# Substitutions in a minibinder against a Rhodobacterales VOC family protein

The target is a VOC family protein from Rhodobacterales.

Target sequence: MTQDTATNRHGDIVWSELHLRDMEAQKAFYSAVAGWTFDSKPLADGSGDYVVAMQDGRPIAGFLDMGTMPHLDGVPTHWLTYIGVEDVDKSVAAVVASGGTLHRPVFDIPDVGRVAVITDAGGAKLALMTQAS

Starting binder sequence: SPINFWALIAALAGIFERLYEAVDKLIKKEGIKDEEEIEELYDEAKEEFKKIAKKQVKEWRKQ

Predicted starting complex, target first:
């Protein structure tokens, strides 16, 4: 499926991000297992680079080093899924009604979209987003 | 739509969390209890996030 704005449907998984420790070991693992290569882009807050796993020139997933986030000390390596939704505010209301939690306000990224990071009723952390049209 | 826009969103979500966590820590360290003062601190973080987000969108679109 090629990426364009007309192909993402409400409820699709649209991105994944590995929250990791030891960036070079994890790059080596996924290179060996899946053939991924890696690109980096600087973060505008000066905190370092965002690492993107690539396959055949296509972005596949993000790699985030939890060592730069001390509040996550002790959190094991995990994947965080992004699910695209038509209206993140409506979905967040459903999250709360269904036993999930919104820990931070829903936020806007100008010209890009609107995002909520949540914990589901079973304790899994994920993100919901609505893409700007 | 550029494929890199998902990476942009995820990168900015991380920055958003870092800014809000810094406010959490300041409130705890200083023992701030006044609800209006707390709201102002989170509003400042939100405004700083908007500045960073605009810069990151601009820089990543150059490529």
């Amino acid at each position: 499926m090629t990426q364009d704005t007309a192909t993402n449907r409400h409820g699709d998984i649209v991105w994944s991000e590995l929250h990791l420790r030891d960036m070079e070991a994890q790059k080596a693992f996924y290179s060996a297992v899946a053939g991924w290569t890696f690109d980096s882009k600087p973060l505008a807050d000066g905190s370092g680079d965002y690492v993107v796993a690539m396959q055949d020139g296509r972005p596949i997933a993000g790699f985030l080093d939890m060592g730069t986030m001390p509040h996550l000390d002790g959190v094991p390596t995990h994947w965080l899924t992004y699910i695209g939704v038509e209206d993140v505010d409506k979905s967040v209301a459903a999250v709360v009604a269904s036993g999930g939690t919104l820990h931070r306000p829903v936020f806007d990224i100008p010209d890009v979209g609107r995002v909520a990071v949540i914990t589901d009723a079973g304790g899994a952390k994920l993100a919901l987003m609505t893409q700007a049209s | 739509s550029p494929i890199n826009f998902w990476a942009l969103i995820a990168a900015l979500a991380g920055i958003f969390e870092r800014l809000y966590e810094a406010v959490d820590k300041l409130i705890k360290k200083e023992g701030i209890k006044d609800e209006e003062e707390i709201e102002e601190l989170y509003d400042e973080a939100k405004e700083e996030f908007k500045k960073i987000a605009k810069k990151q969108v601009k820089e990543w679109r150059k490529q």

All structures and binding outcomes described here come from computational prediction, and none has been measured.

## E21D

What happens when E21, in the binder's first helix, is shortened to aspartate?

The substitution is predicted to be neutral. E21 lies against target H71 and hydrogen-bonds to it. The shorter D21 still reaches H71 and bonds to its backbone, so either acid seems to serve. The starting sequence remains the working design.

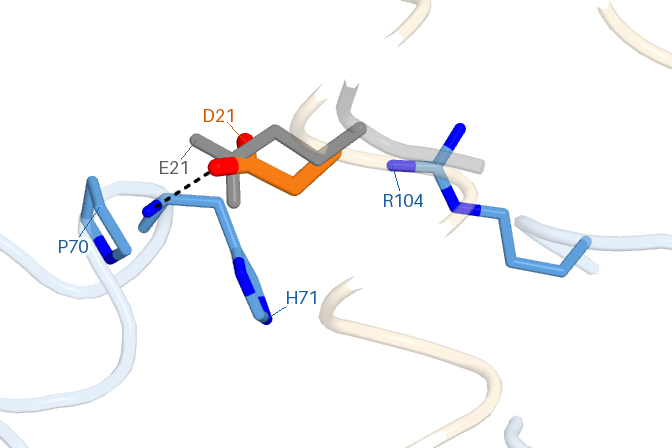
E21D near target P70, H71 and R104, with the old side chain in gray, the new one in orange and target residues in blue. Only one of the repeated predictions is pictured each time, with dashes for its possible hydrogen bonds; only those that persist from model to model count as bonds in the text.

## E17T

How does threonine compare with glutamate at position 17 of the first helix?

Predicted affinity stays about the same, and E17 is retained. Threonine gives up the salt bridge to target R104, though it still touches that residue and also meets M69. Binder D24 loses its own bridge to R104, which suggests that these charge pairs are dispensable, or that new contacts elsewhere offset them.

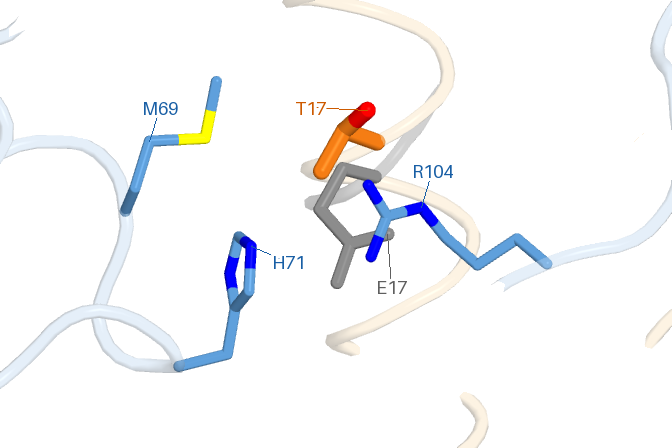
E17T with target M69, H71 and R104.

## S1L

What does leucine do in place of serine at the binder's N-terminus?

It is expected neither to help nor to hurt, so S1 stays. Serine only grazes target Q3, and leucine only grazes target T5. This loop position appears to offer little surface against which to bury a hydrophobic side chain.

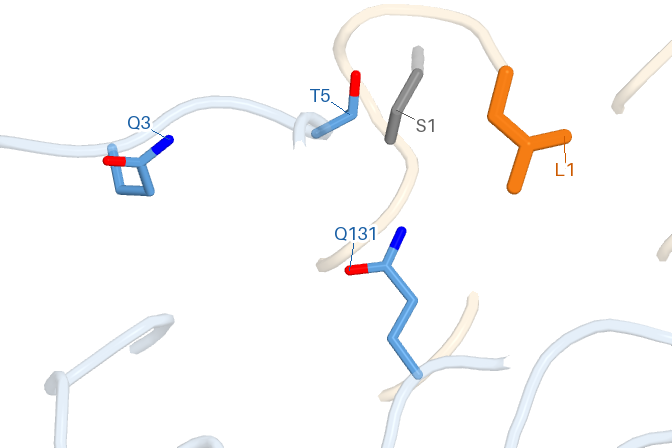
S1L with target Q3, T5 and Q131.

## I9L

What if I9, in the first helix, becomes its isomer leucine?

The modelled interface holds level, and the working design keeps I9. Isoleucine rests against target I109, V112 and M129. Leucine leaves I109, keeps the others and adds G113 and V115, so this hydrophobic patch seems to accept either branching pattern.

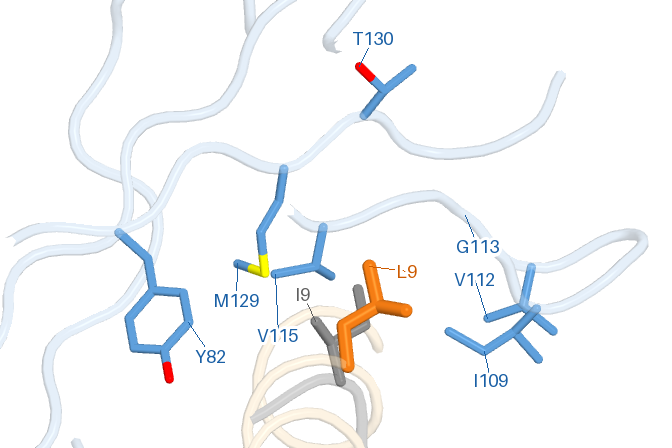
I9L among target I109, V112, G113, V115 and M129.

## I3Y

How does the binder respond to tyrosine in place of I3, in its opening loop?

This step is predicted to be neutral and is not carried forward. Isoleucine touches target P59, whereas tyrosine lies along D39, S40, K41 and V52 and hydrogen-bonds to the backbone of S40 and K41. Binder W60 meanwhile loses its bond to the backbone of target P42. A wider set of contacts need not mean higher predicted affinity.

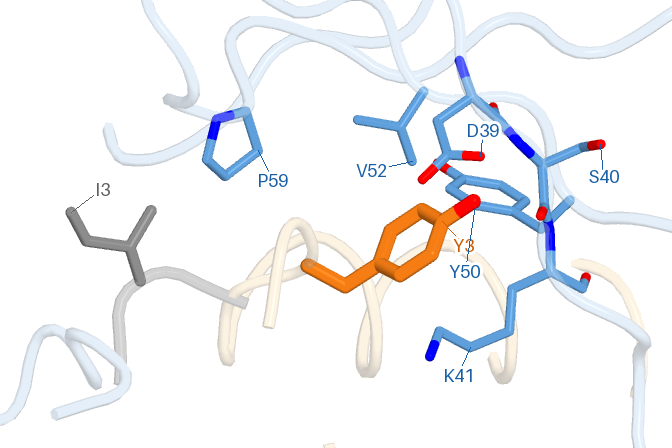
I3Y with target D39, S40, K41, V52 and P59, the old binder superimposed on the new pose.

## I52F

What comes of replacing I52, in the second helix, with phenylalanine?

Predicted affinity hardly moves, so I52 remains. Both side chains sit against A44 and D45 in a target loop. The ring finds no new partner, and added contacts from binder R18 and E21 bring no evident benefit.

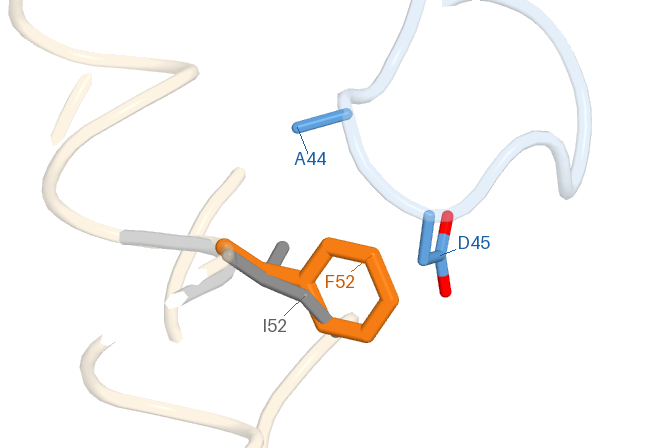
I52F beside target A44 and D45.

## R61E

What is the effect of reversing the charge of R61, late in the second helix?

The reversal is predicted to be neutral and is left out. Arginine makes only glancing contact with target D111, and glutamate has no consistent partner. The position is probably too peripheral for its charge to count.

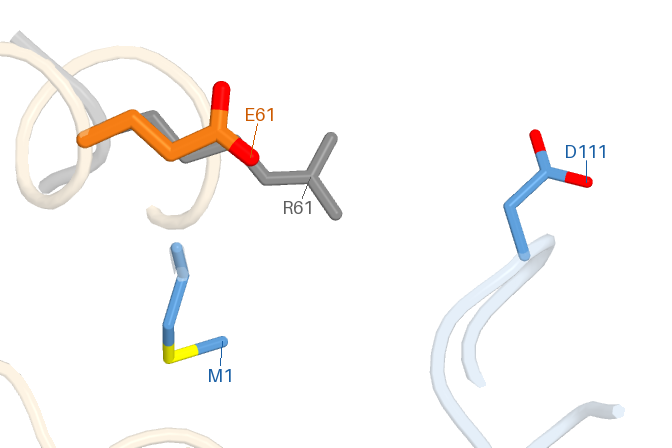
R61E with target M1 and D111.

## Y20M

How does methionine fare in place of Y20, in the first helix?

The modelled interface is about as good as before, and Y20 stays. Tyrosine lies against target R104 and P105, while methionine reaches only R104. A flexible, nonpolar side chain can apparently stand in for the ring, even without P105.

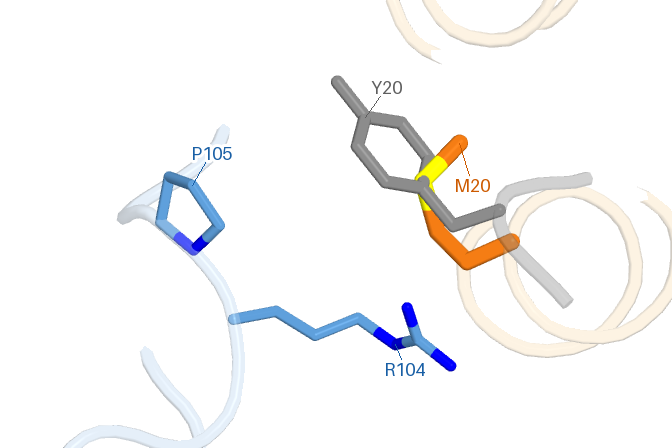
Y20M beside target R104 and P105.

## Q63D

What happens when the binder's C-terminal Q63 becomes aspartate?

No real change in affinity is predicted, and the working design is unaltered. Glutamine hydrogen-bonds to target K41, while aspartate makes no lasting contact despite its complementary charge. A bond from a presumably mobile chain end seems to be worth little.

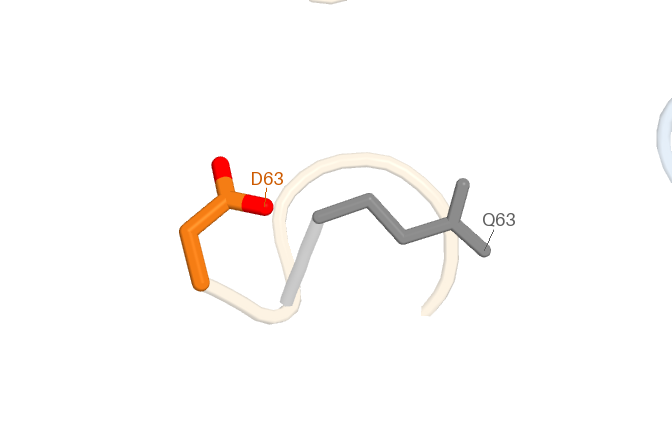
Q63D, with the old binder superimposed on the new pose and no target residue near enough to draw.

## W6P

What follows when W6, near the start of the first helix, becomes proline?

Predicted affinity increases, and W6P enters the working design. Proline touches the same target residues as tryptophan, V14, W15 and M129, so the contacts do not explain the gain. Proline is often well accommodated in a helix's first turn and may steady it here. Its compact ring may also fit against these target strands more easily than the bulky indole.

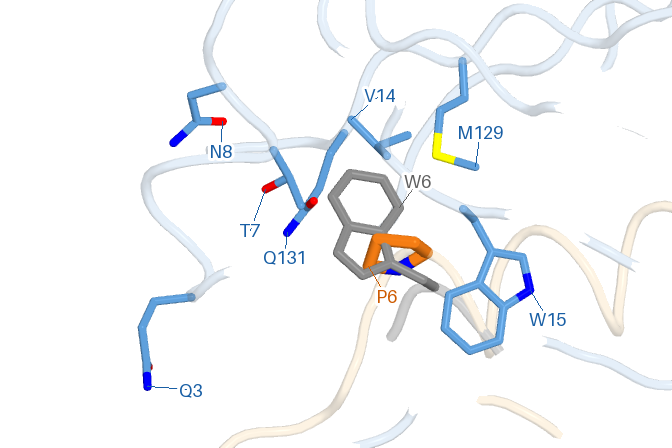
W6P with target V14, W15, M129 and Q131.

## A10M

What does lengthening A10 to methionine do, a turn further along the first helix?

The modelled interface deteriorates sharply, and A10 is kept. Alanine sits against target Y82, and methionine reaches target E17 as well. Although some contacts appear elsewhere, binder L8, R18 and I52 lose touch with target V112, M69 and A44, respectively. The likely reading is that space is tight here and a long side chain shifts the binder out of place.

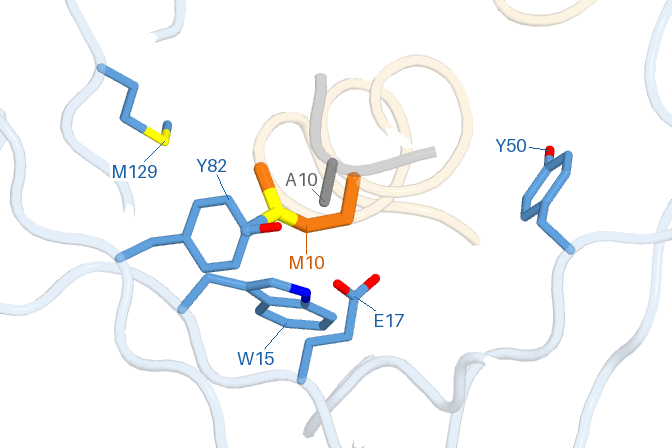
A10M among target W15, E17, Y50, Y82 and M129.

## I3L

How does leucine compare with I3 in the binder's opening loop?

The exchange is predicted to be neutral, so I3 stays. In the working design, which now carries P6, neither residue holds a consistent contact with the target. Together with the tyrosine result, this suggests a tolerant position.

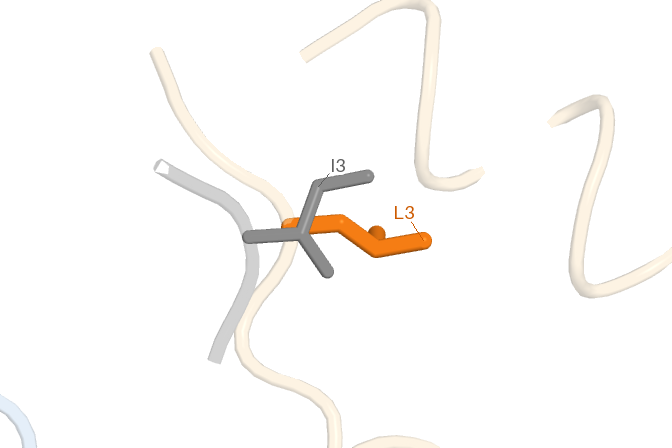
I3L, with no target residue near enough to draw.

## E21Q

What if binder E21, in the first helix, trades its charge for the amide of glutamine?

Predicted affinity is essentially unchanged, and the substitution is not adopted. Both residues lie against target H71. As with aspartate, that contact survives, so neither the exact length nor the charge seems critical.

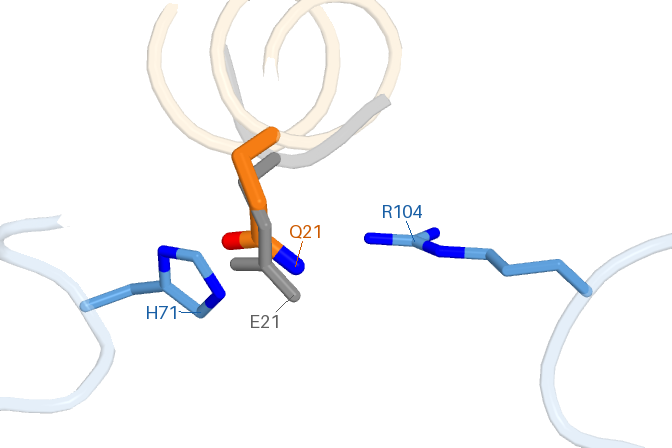
E21Q with target H71 and R104.

## Y20P

What does proline do in place of Y20, well into the first helix?

It is predicted to be strongly deleterious, and Y20 remains. Proline leaves target P105 and only brushes R104. Binder F16 also loses target R104, and binder I9 loses target I109 and V115. Since methionine manages without P105, the damage probably comes from poorer contact with R104 and a distorted helix: unlike at position 6, proline here removes a backbone hydrogen bond within the helix.

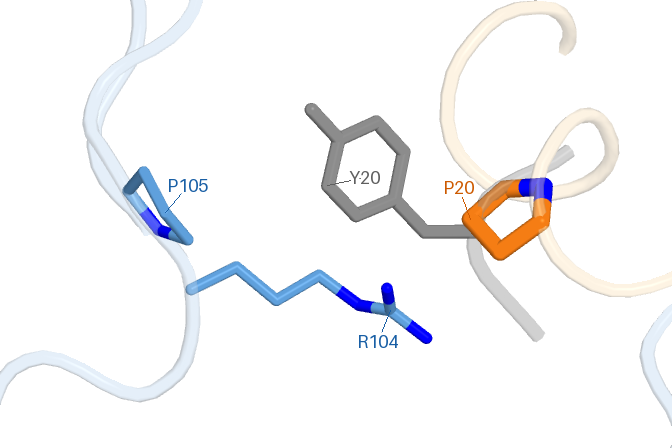
Y20P beside target R104 and P105.

## L12T

What is the result of changing L12, in the first helix, to threonine?

This step is expected to help, and T12 joins P6 in the working design. Both residues touch target I109. Around them, binder K54 gains target P110, while binder I9 loses target V115, binder F49 loses target I109, and binder Q63 loses its bond to target K41. The smaller side chain may let the binder settle differently over I109, but the contacts give no clear cause.

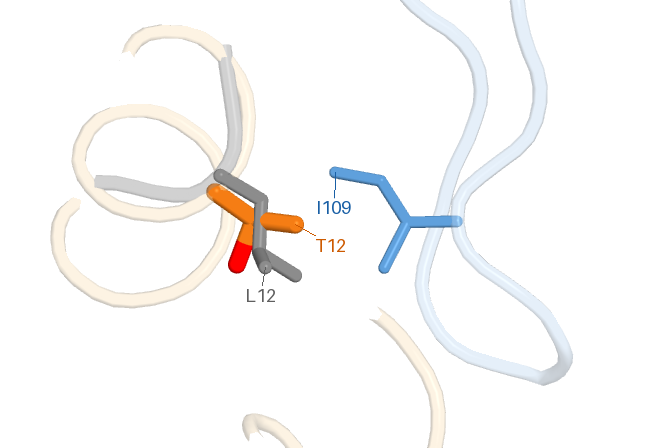
L12T beside target I109.

## K50Q

How does glutamine fare in place of K50, in the second helix?

The modelled interface neither improves nor deteriorates appreciably, so K50 stays. Lysine has no regular partner, whereas glutamine hydrogen-bonds to the backbone of target D108 and touches P110. Such a bond may do little more than replace one with water.

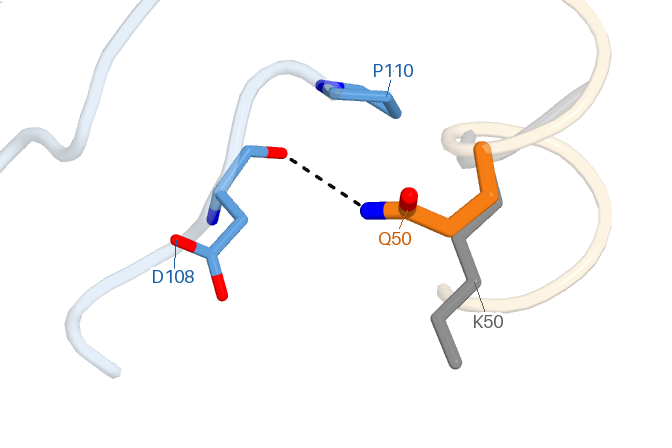
K50Q with target D108 and P110.

## F5I

What happens when F5, at the head of the first helix, becomes isoleucine?

The substitution is predicted to be neutral, and F5 is retained. Either side chain rests against target Q131, which gains contact with binder P6 and loses it with binder I9. An aromatic ring does not appear necessary here.

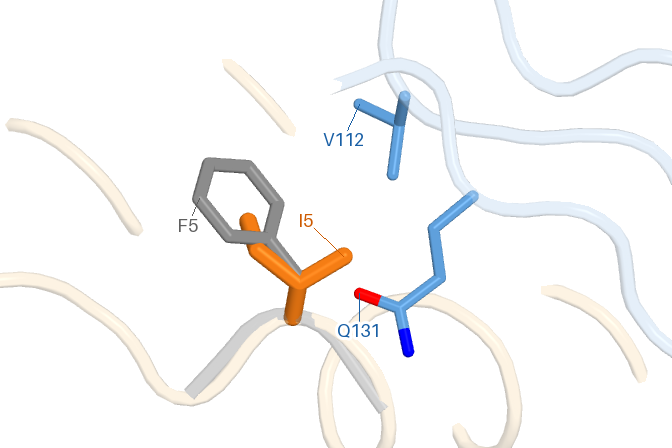
F5I with target V112 and Q131.

## Y20E

How does glutamate compare with Y20 in the first helix?

Predicted affinity decreases, and the working design keeps tyrosine. Glutamate still touches target R104 and forms a salt bridge with it, but loses P105. Methionine loses P105 without penalty, so the position seems to prefer a largely nonpolar side chain along the arginine. Another acid may also be repelled by nearby binder E17, E21 and D24.

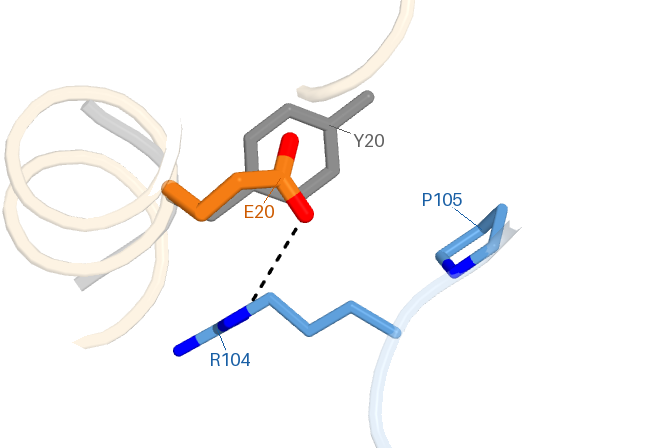
Y20E beside target R104 and P105.

## The resulting design

The best design overall carries W6P and L12T. It is predicted to bind far better than the starting sequence, and its interface is modelled with confidence.

Final binder sequence: SPINFPALIAATAGIFERLYEAVDKLIKKEGIKDEEEIEELYDEAKEEFKKIAKKQVKEWRKQ

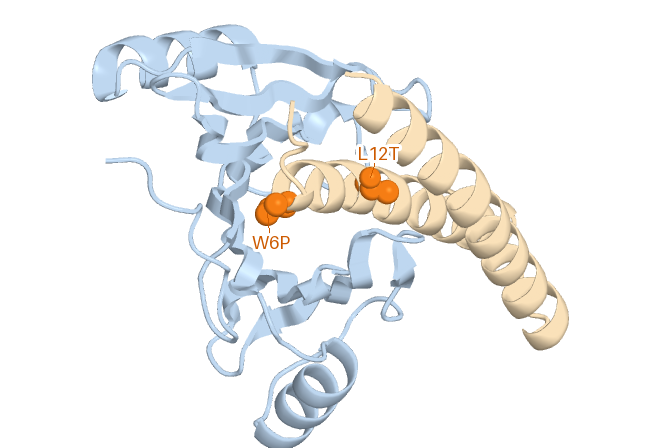
The whole final complex, with the target in pale blue, the binder in pale orange and the side chains that differ from the start as orange spheres.

## What does this target want from a binder?

The predictions favor a first helix that presents compact side chains to the target's strands: proline at binder position 6 against target W15 and M129, alanine at 10 against Y82, and threonine at 12 against I109. Binder position 9 takes either isoleucine or leucine against target V112 and M129. At position 20, tyrosine or methionine is favored alongside target R104.

Other modelled contacts are not tested by substitution. Binder F16 and F49 cover target F107, binder R18 pairs with target D45, and binder W60 lies against target K41 and Y50. The chain ends and binder positions 5, 17, 21, 50, 52 and 61 tolerate the substitutions tried, with no clear predicted gain even where hydrogen bonds are added.

The predictions disfavor a long side chain at position 10, proline within the helix at position 20 and, less severely, glutamate at that same position, despite its salt bridge.